Substitutions in a nanobody against a DUF465 protein

The target is a DUF465 domain-containing protein from Alcanivoracaceae.

Target sequence: MLGEIHSIHHEFPEHHARIDDLARSDPGFRSQIQEHDKLDKRIRGLELRESPIGDEEMEALKRHRLQLKDQILKRLLNGA

Starting nanobody, numbered sequentially along the chain: EVQLVESGGGLVQAGGSLRLSCAASGFTFSDFILGWYRQAPGKQRVVVASILWLGLTRYANSVKGRFTISRDNAKNTVYLQMNSLKPEDTAVYYCARWEFLPGYVNISWGQGTQVTVSS

Here is the predicted structure of the unmutated complex.
């Protein structure tokens, strides 16, 4: 039902409270979460339907998703 | 009508720089992922750079550190700054818009702009 909306929560369950706290207080972090979860939903939708997107485009999307996840994790580990 | 119009291509010496622009119209620019592709003679069109809705960028390994994609949502324009150009960068460069629809991606293309890098 709402699984795809909280993909970062699924990726980092040990950080769920900190994710919530940072998302409330840091608009930039909240935007990174939103962008990651939106992108992840799109990628999974394409994979599920075997959509006719080229390998180059799919690789670009997957690498963007990885960039977002890495930035989010760095923020989670470097917070005060 | 969706339009993507590239400009800024031309002939340049190796080591030089060019800035490509893509003026977009007919859609809500900020709602879409934008990209730059290139197609060298006799080769397939490939992604060289892409930029997410909020500005996160990604580059092909062959251009990383030399090319910079950016977007100006107020001007409905996406740019490609190309530095330290090499002869292998010679190609037609295309601006692209990626529209996510249920179950597929619709990609809209510009007409392309030629970039020629001489040694």
């Amino acid at each position: 039902m709402l699984g795809e909306i909280h993909s970062i929560h699924h990726e980092f369950p040990e950080h769920h409270a900190r994710i919530d706290d940072l998302a409330r207080s840091d608009p930039g972090f909240r935007s990174q979460i939103q962008e990651h979860d939106k992108l992840d939903k799109r990628i999974r939708g394409l994979e599920l339907r075997e959509s006719p997107i080229g390998d180059e485009e799919m690789e670009a999307l997957k690498r963007h998703r990885l960039q977002l996840k890495d930035q989010i994790l760095k923020r989670l580990l470097n917070g005060a | 009508e969706v339009q993507l119009v590239e400009s800024g291509g031309g002939l340049v010496q190796a080591g030089g720089s060019l800035r490509l622009s893509c003026a977009a119209s007919g859609f809500t620019f900020s709602d879409f992922i934008l990209g730059w592709y290139r197609q060298a003679p006799g080769k397939q069109r490939v992604v060289v750079a892409s930029i997410l809705w909020l500005g996160l960028t990604r580059y092909a390994n062959s251009v990383k550190g030399r090319f910079t994609i950016s977007r100006d949502n107020a001007k409905n324009t996406v740019y490609l700054q190309m530095n330290s150009l090499k002869p292998e960068d010679t190609a037609v460069y295309y601006c692209a818009r990626w529209e996510f629809l249920p179950g597929y991606v619709n990609i809209s293309w510009g007409q392309g702009t030629q970039v020629t890098v001489s040694s």

All structures and binding outcomes here are computed predictions, and none is an experimental measurement.

Trial 1 applies L52A + R58Y + G103Y to the starting design, which serves as the template, meaning the best design so far. Binder Leu52 rests against target Glu35 and His64, binder Arg58 lies along target Ala60, His64 and the like-charged Arg63, and binder Gly103 makes a backbone hydrogen bond to target Ser51. Adding these substitutions should make binding much weaker. No reliable binding arrangement emerges, and the blame cannot be divided among the three.

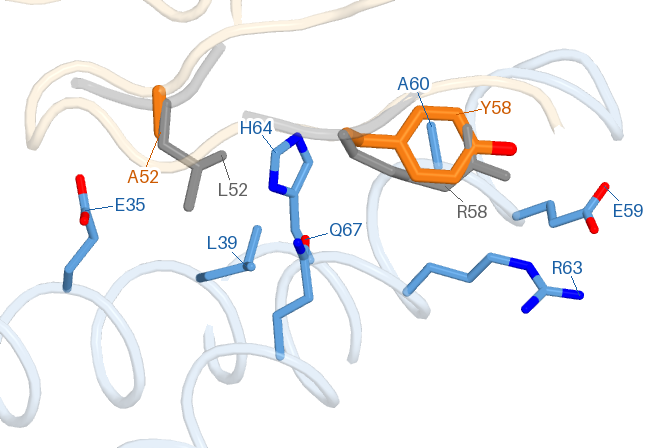
R58Y and L52A overlaid on the template's pose near target Glu35, Arg63 and His64, with old side chains gray, new ones orange and target residues blue. Throughout, dashed lines are the polar contacts of just the one model drawn; only those that persist from model to model count as bonds in the text.

Trial 2 makes I51N in CDR2, where binder Ile51 only grazes target His64. With asparagine introduced, predicted affinity falls sharply, and the binder cannot be placed with confidence. So little contact is at stake that the isoleucine probably matters for supporting the loop.

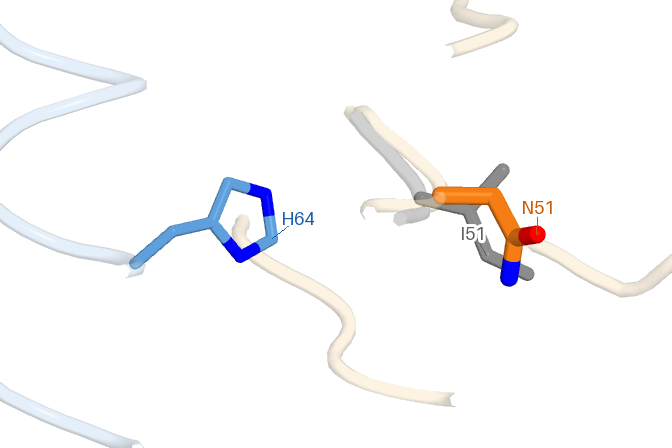
I51N overlaid on the template's pose, beside target His64.

Trial 3 tries I51S at the same position on the fringe of target His64. Applied to the template, it is predicted to disfavor binding strongly, again leaving the complex uncertain. Two different polar replacements fare alike, which suggests that the nanobody needs hydrophobic bulk here to hold its shape.

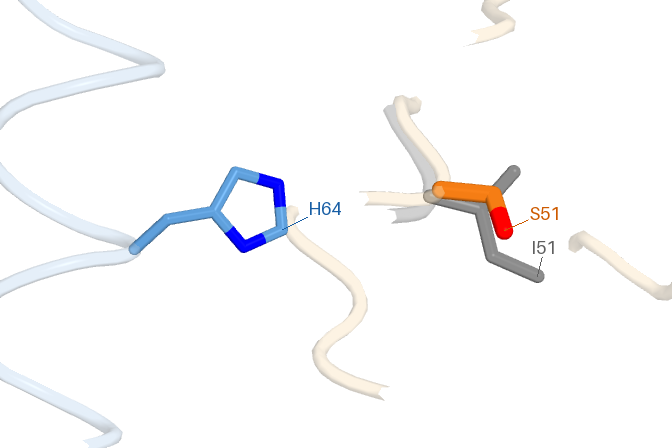
I51S overlaid on the template's pose, beside target His64.

Trial 4 makes R58L + F100L. Binder Arg58 touches target Ala60, Arg63 and His64, while Phe100, in the binder's CDR3, touches target Arg42, Leu46 and Leu61. Carrying both leucines, the binder is expected to attach more firmly, and this variant becomes the template.

Binder Leu58 keeps the arginine's contacts and reaches target Gln67. Binder Leu100 gives up target Leu46 but adds a backbone hydrogen bond to Arg42. Nearby, binder Tyr59 gains a backbone hydrogen bond to target Arg63, and binder Trp98 meets target Ala60. Removing a positive charge from beside Arg63 plausibly helps, although neither substitution is tested alone.

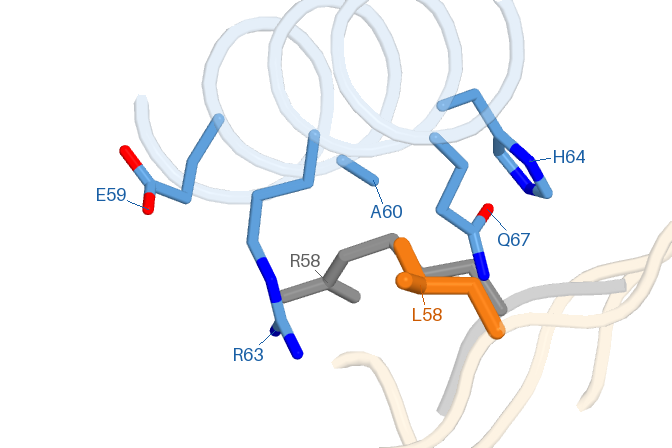
R58L among target Ala60, Arg63, His64 and Gln67.

Trial 5 makes Y59E + W98N. Binder Tyr59 has its backbone bond to target Arg63, and binder Trp98 covers target Glu57, Ala60 and Leu61. The predicted outcome is a large loss of affinity, with no dependable model of the complex. Asparagine may be too small and polar to cover this stretch of helix, though the new glutamate could also be responsible.

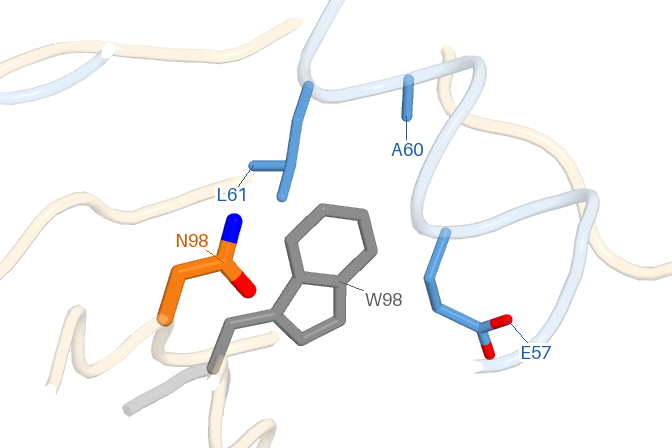
W98N with target Glu57, Ala60 and Leu61.

Trial 6 makes W53V in CDR2, where binder Trp53 lies against target Glu35, Lys38 and Leu39. Adding this substitution should make binding weaker. Valine makes a backbone hydrogen bond to Glu35 but loses the ring's packing, while binder Leu56 picks up target Gln71. A short hydrophobic side chain apparently cannot span the helical turn that tryptophan covers.

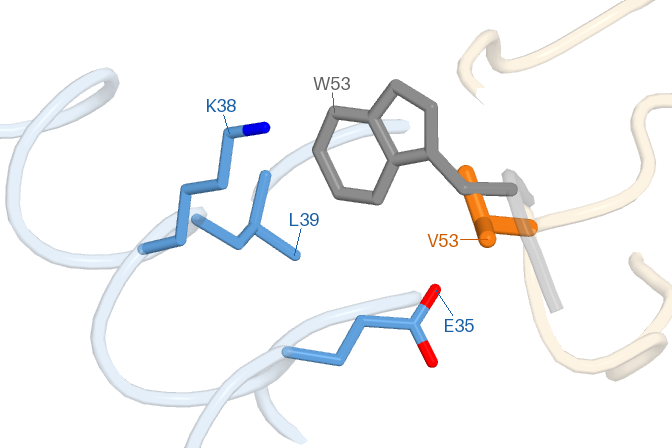
W53V with target Glu35, Lys38 and Leu39.

Trial 7 makes G103L, replacing the CDR3 glycine whose backbone bonds to target Ser51. With leucine introduced, computed affinity holds roughly steady, and the template keeps glycine. The leucine contacts target Gly45 and Arg49, but the hydrogen bond disappears, so gain and loss may cancel.

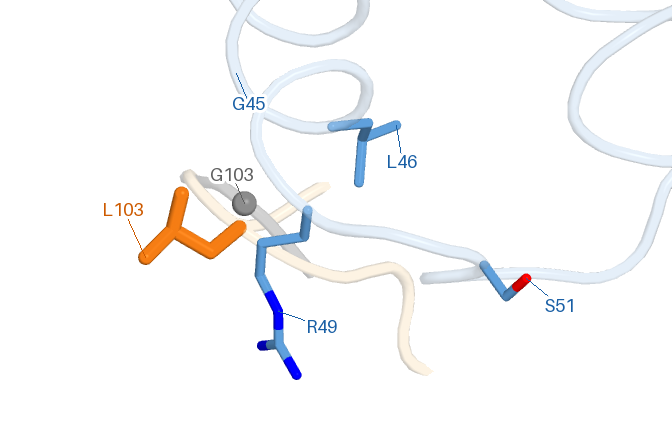
G103L with target Gly45, Arg49 and Ser51.

Trial 8 makes L52A + L100W. Binder Leu52 sits among target Glu35, His64 and Leu68, and binder Leu100 contacts target Arg42 and Leu61, with a backbone bond to the arginine. Applied to the template, the pair is predicted to disfavor binding heavily, and no trustworthy complex results. Alanine could leave a gap and tryptophan could crowd its site, but the effects are not separated.

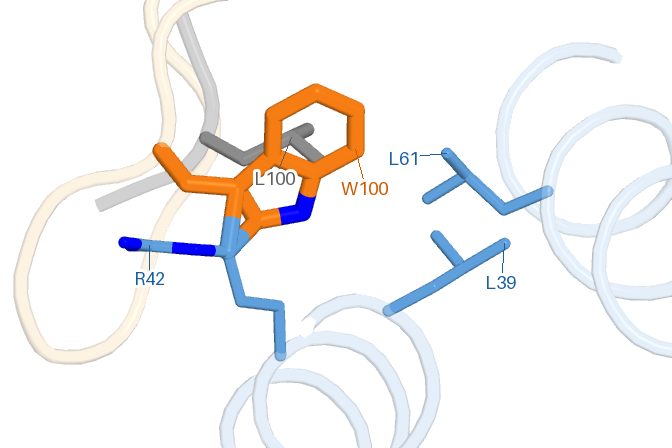
L100W with target Leu39, Arg42 and Leu61.

Trial 9 makes L52A + L56N + L58Y, replacing three CDR2 leucines. Binder Leu52 touches target Glu35, His64 and Leu68, binder Leu56 touches target Gln67 and Leu68, and binder Leu58 touches target Ala60, Arg63, His64 and Gln67. Carrying these changes, the binder is expected to attach less firmly.

The alanine retains only target His64. The asparagine stays against target Gln67 and forms hydrogen bonds to Gln71 and, through the backbone, His64. The tyrosine lies on target Glu59, Ala60 and Arg63. Elsewhere, binder Val46 and Val47 lose interactions with target Glu56, and binder Leu54 loses its backbone bond to target Glu35. The new bonds seem insufficient to repay these losses.

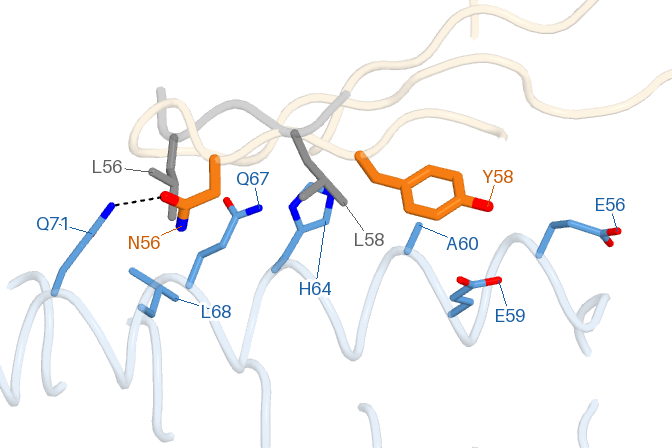
L58Y and L56N with target Glu59, Ala60, His64, Gln67 and Gln71.

Trial 10 makes F32N in CDR1, where binder Phe32 has no lasting contact with the target. The predicted outcome is a gain of affinity, and F32N joins the template. The asparagine makes no steady contact either, while binder Val47 and Val105 lose packing against target Glu56 and Leu46, respectively. The contacts do not explain this improvement.

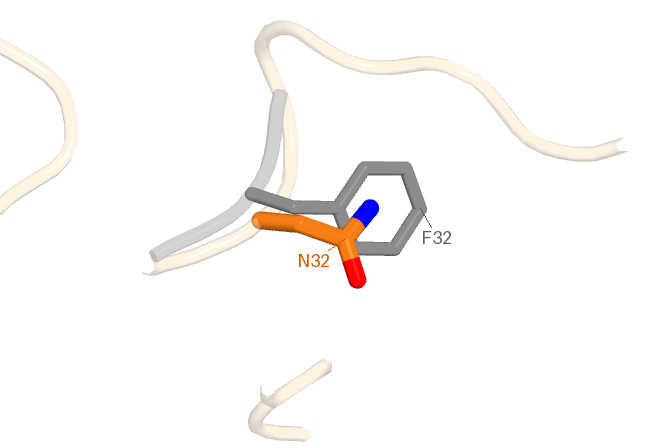
F32N, with no target residue close enough to be drawn.

Trial 11 makes W98Y + V105Y in CDR3. Binder Trp98 covers target Glu57, Ala60 and Leu61, and binder Val105 meets Ile53 in a target loop. Adding the two tyrosines should make binding much weaker, and the binder's position becomes uncertain. The smaller ring at position 98 may cover too little, or the larger side chain at 105 may not fit.

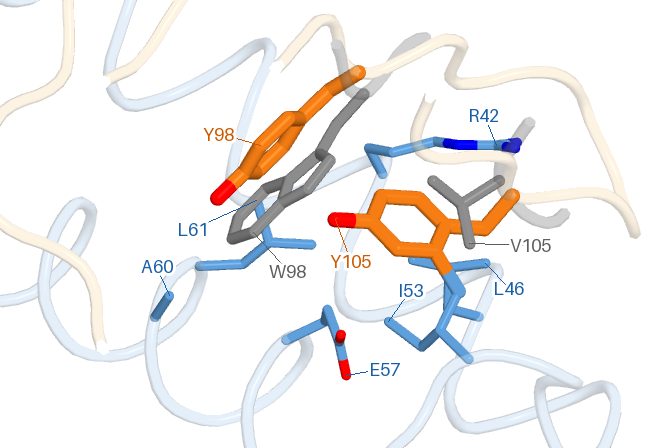
V105Y and W98Y with target Leu46, Ile53, Glu57, Ala60 and Leu61.

Trial 12 makes W98M + L100T. Binder Trp98 and Leu100 both touch target Leu61, with the former also on target Glu57 and Ala60 and the latter on target Arg42. With these substitutions introduced, predicted affinity falls steeply.

Methionine keeps only target Leu61, and threonine touches only target Arg42, without the backbone bond. The binder shifts, so that its framework residues Tyr37 and Val46 leave target Glu57 and Glu56. New contacts, including a salt bridge from binder Arg45 to target Glu56, do not compensate. The original pair probably helps seat the whole nanobody.

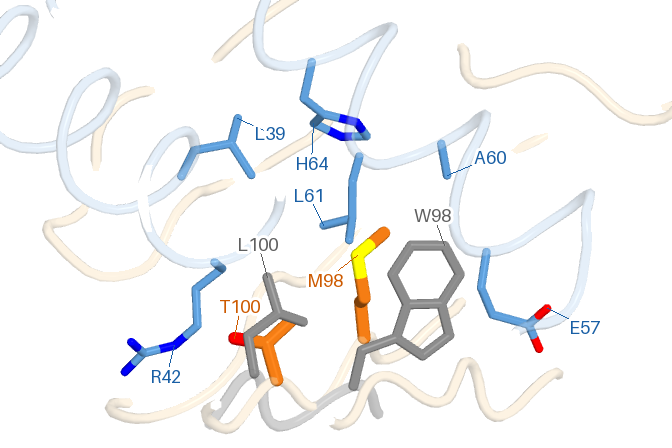
W98M and L100T with target Arg42, Glu57, Ala60 and Leu61.

Trial 13 makes L56S + L58W + P102E. Binder Leu56 contacts target Gln67 and Leu68, binder Leu58 contacts target Ala60, Arg63, His64 and Gln67, and binder Pro102 rests on target Arg42. Carrying all three substitutions, the binder is expected to attach more firmly, and they pass into the template.

Binder Ser56 hydrogen-bonds to target His64, and both it and its neighbor Gly55 form backbone bonds to target Glu35. Binder Trp58 covers target Ala60, Arg63 and His64, whereas binder Glu102 only brushes target Lys41 and Arg42. Binder Val47 gains packing against target Glu56 and Ala60, though some contacts lapse, including the bond from binder Tyr59 to target Arg63. The benefit may come from serine linking two helical segments, from the broad ring, or from a negative charge near positive ones.

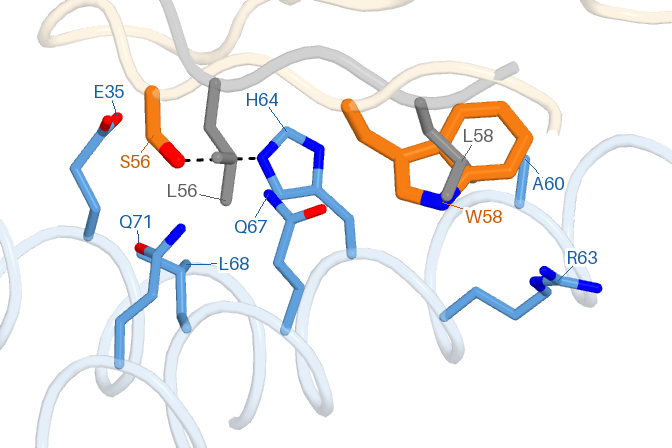
L58W and L56S with target Glu35, Ala60, Arg63, His64 and Gln67.

Trial 14 makes L54G + W58Y. Binder Leu54 touches target Ser31 and Glu35, with a backbone bond to the latter, and binder Trp58 covers target Ala60, Arg63 and His64. Applied to the template, the pair is predicted to disfavor binding.

Tyrosine keeps the tryptophan's partners, while glycine keeps only the backbone bond. Binder Ser56 trades its bond to target Glu35 for contact with Leu68, and binder Val47 leaves target Ala60. Lost leucine packing and a more flexible loop are plausible causes, but the smaller ring may contribute.

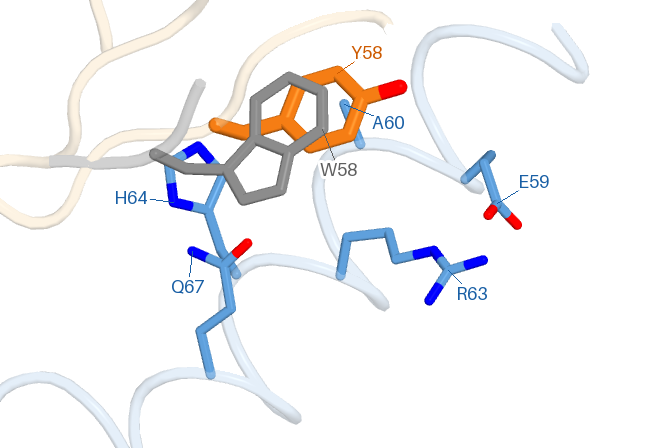
W58Y with target Ala60, Arg63 and His64.

Trial 15 makes W53N + G103K. Binder Trp53 now lies against target Lys38, Leu39 and Arg42 and has a backbone bond to Glu35, while binder Gly103 bonds to target Ser51. The predicted outcome is a large loss of affinity. Asparagine scarcely reaches target Glu35, lysine brings its positive charge against target Arg49, and binder Val46 and Val47 lose interactions with target Glu56 and Ala60. Lost aromatic packing and charge repulsion may both play a part.

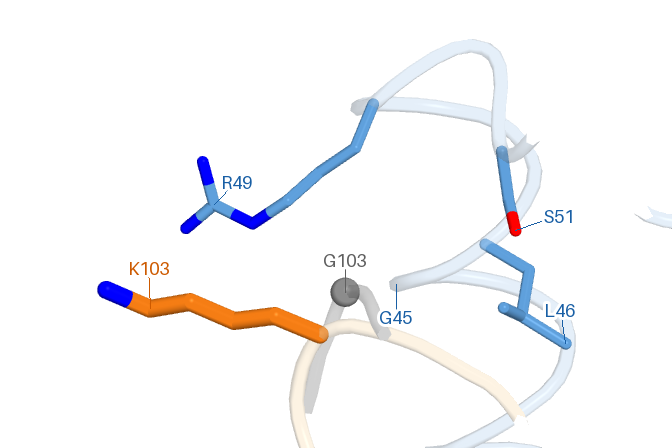
G103K with target Gly45, Arg49 and Ser51.

Trial 16 makes W53Y alone, changing the binder ring that lies on target Lys38, Leu39 and Arg42. Adding this substitution should make binding much weaker. Tyrosine makes only glancing contact with target Glu35, and binder Val46 and Val47 again lose interactions. New contacts from binder Leu52 to target Leu68 and from binder Ser56 to target Gln67 do not make up the difference. Taken with the valine and asparagine variants, this suggests that the site needs tryptophan's particular size and shape.

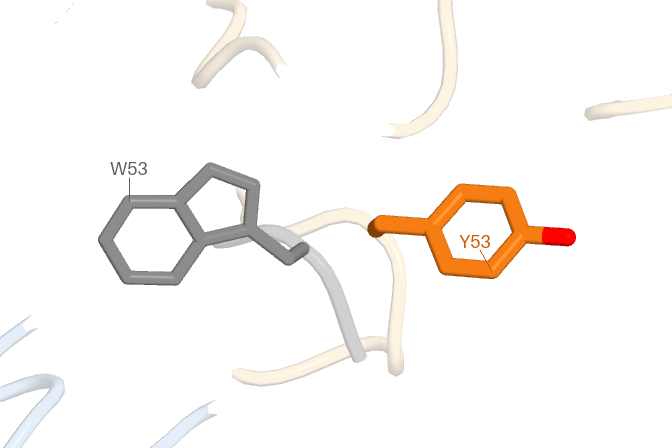
W53Y with the old binder overlaid on the new pose and no target residue close enough to be drawn.

The best design overall is the one from trial 13. It differs from the start by F32N + L56S + R58W + F100L + P102E and is predicted to bind far better, with a confidently modelled interface.

Its sequence is: EVQLVESGGGLVQAGGSLRLSCAASGFTFSDNILGWYRQAPGKQRVVVASILWLGSTWYANSVKGRFTISRDNAKNTVYLQMNSLKPEDTAVYYCARWELLEGYVNISWGQGTQVTVSS

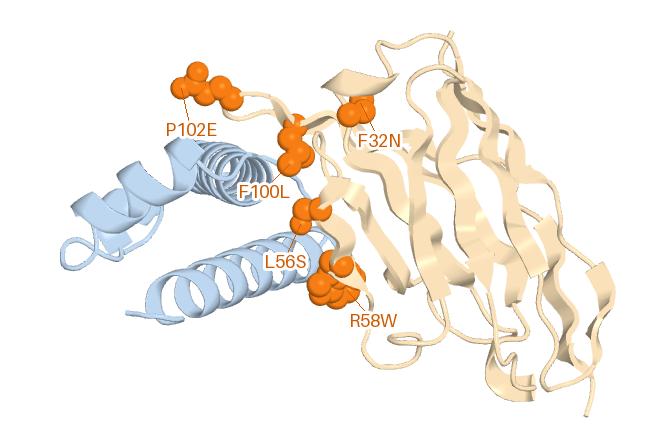
The whole final complex, with the target pale blue, the binder pale orange and side chains that differ from the start as orange spheres.

Against this target, the predictions favor broad, largely nonpolar side chains laid along the helices. Binder Trp53, over target Lys38, Leu39 and Arg42, has the clearest support. Combined substitutions also point to binder Trp98 and Leu100 around target Leu61, binder Leu52 and Leu54 beside target Glu35, and an uncharged leucine or tryptophan at binder position 58, facing target Arg63.

Hydrogen bonds complete the favored interface. The binder's CDR2 backbone engages target Glu35, the small hydroxyl side chains of binder Ser50 and Ser56 engage target His64, and binder Tyr37 engages target Glu57. Away from the main contacts, the predictions prefer isoleucine at binder position 51 and asparagine over phenylalanine at 32. They argue against polar replacements for binder Ile51, smaller side chains in place of binder Leu52, Trp53 or Trp98, and, more tentatively, positive charges beside target Arg49 or Arg63.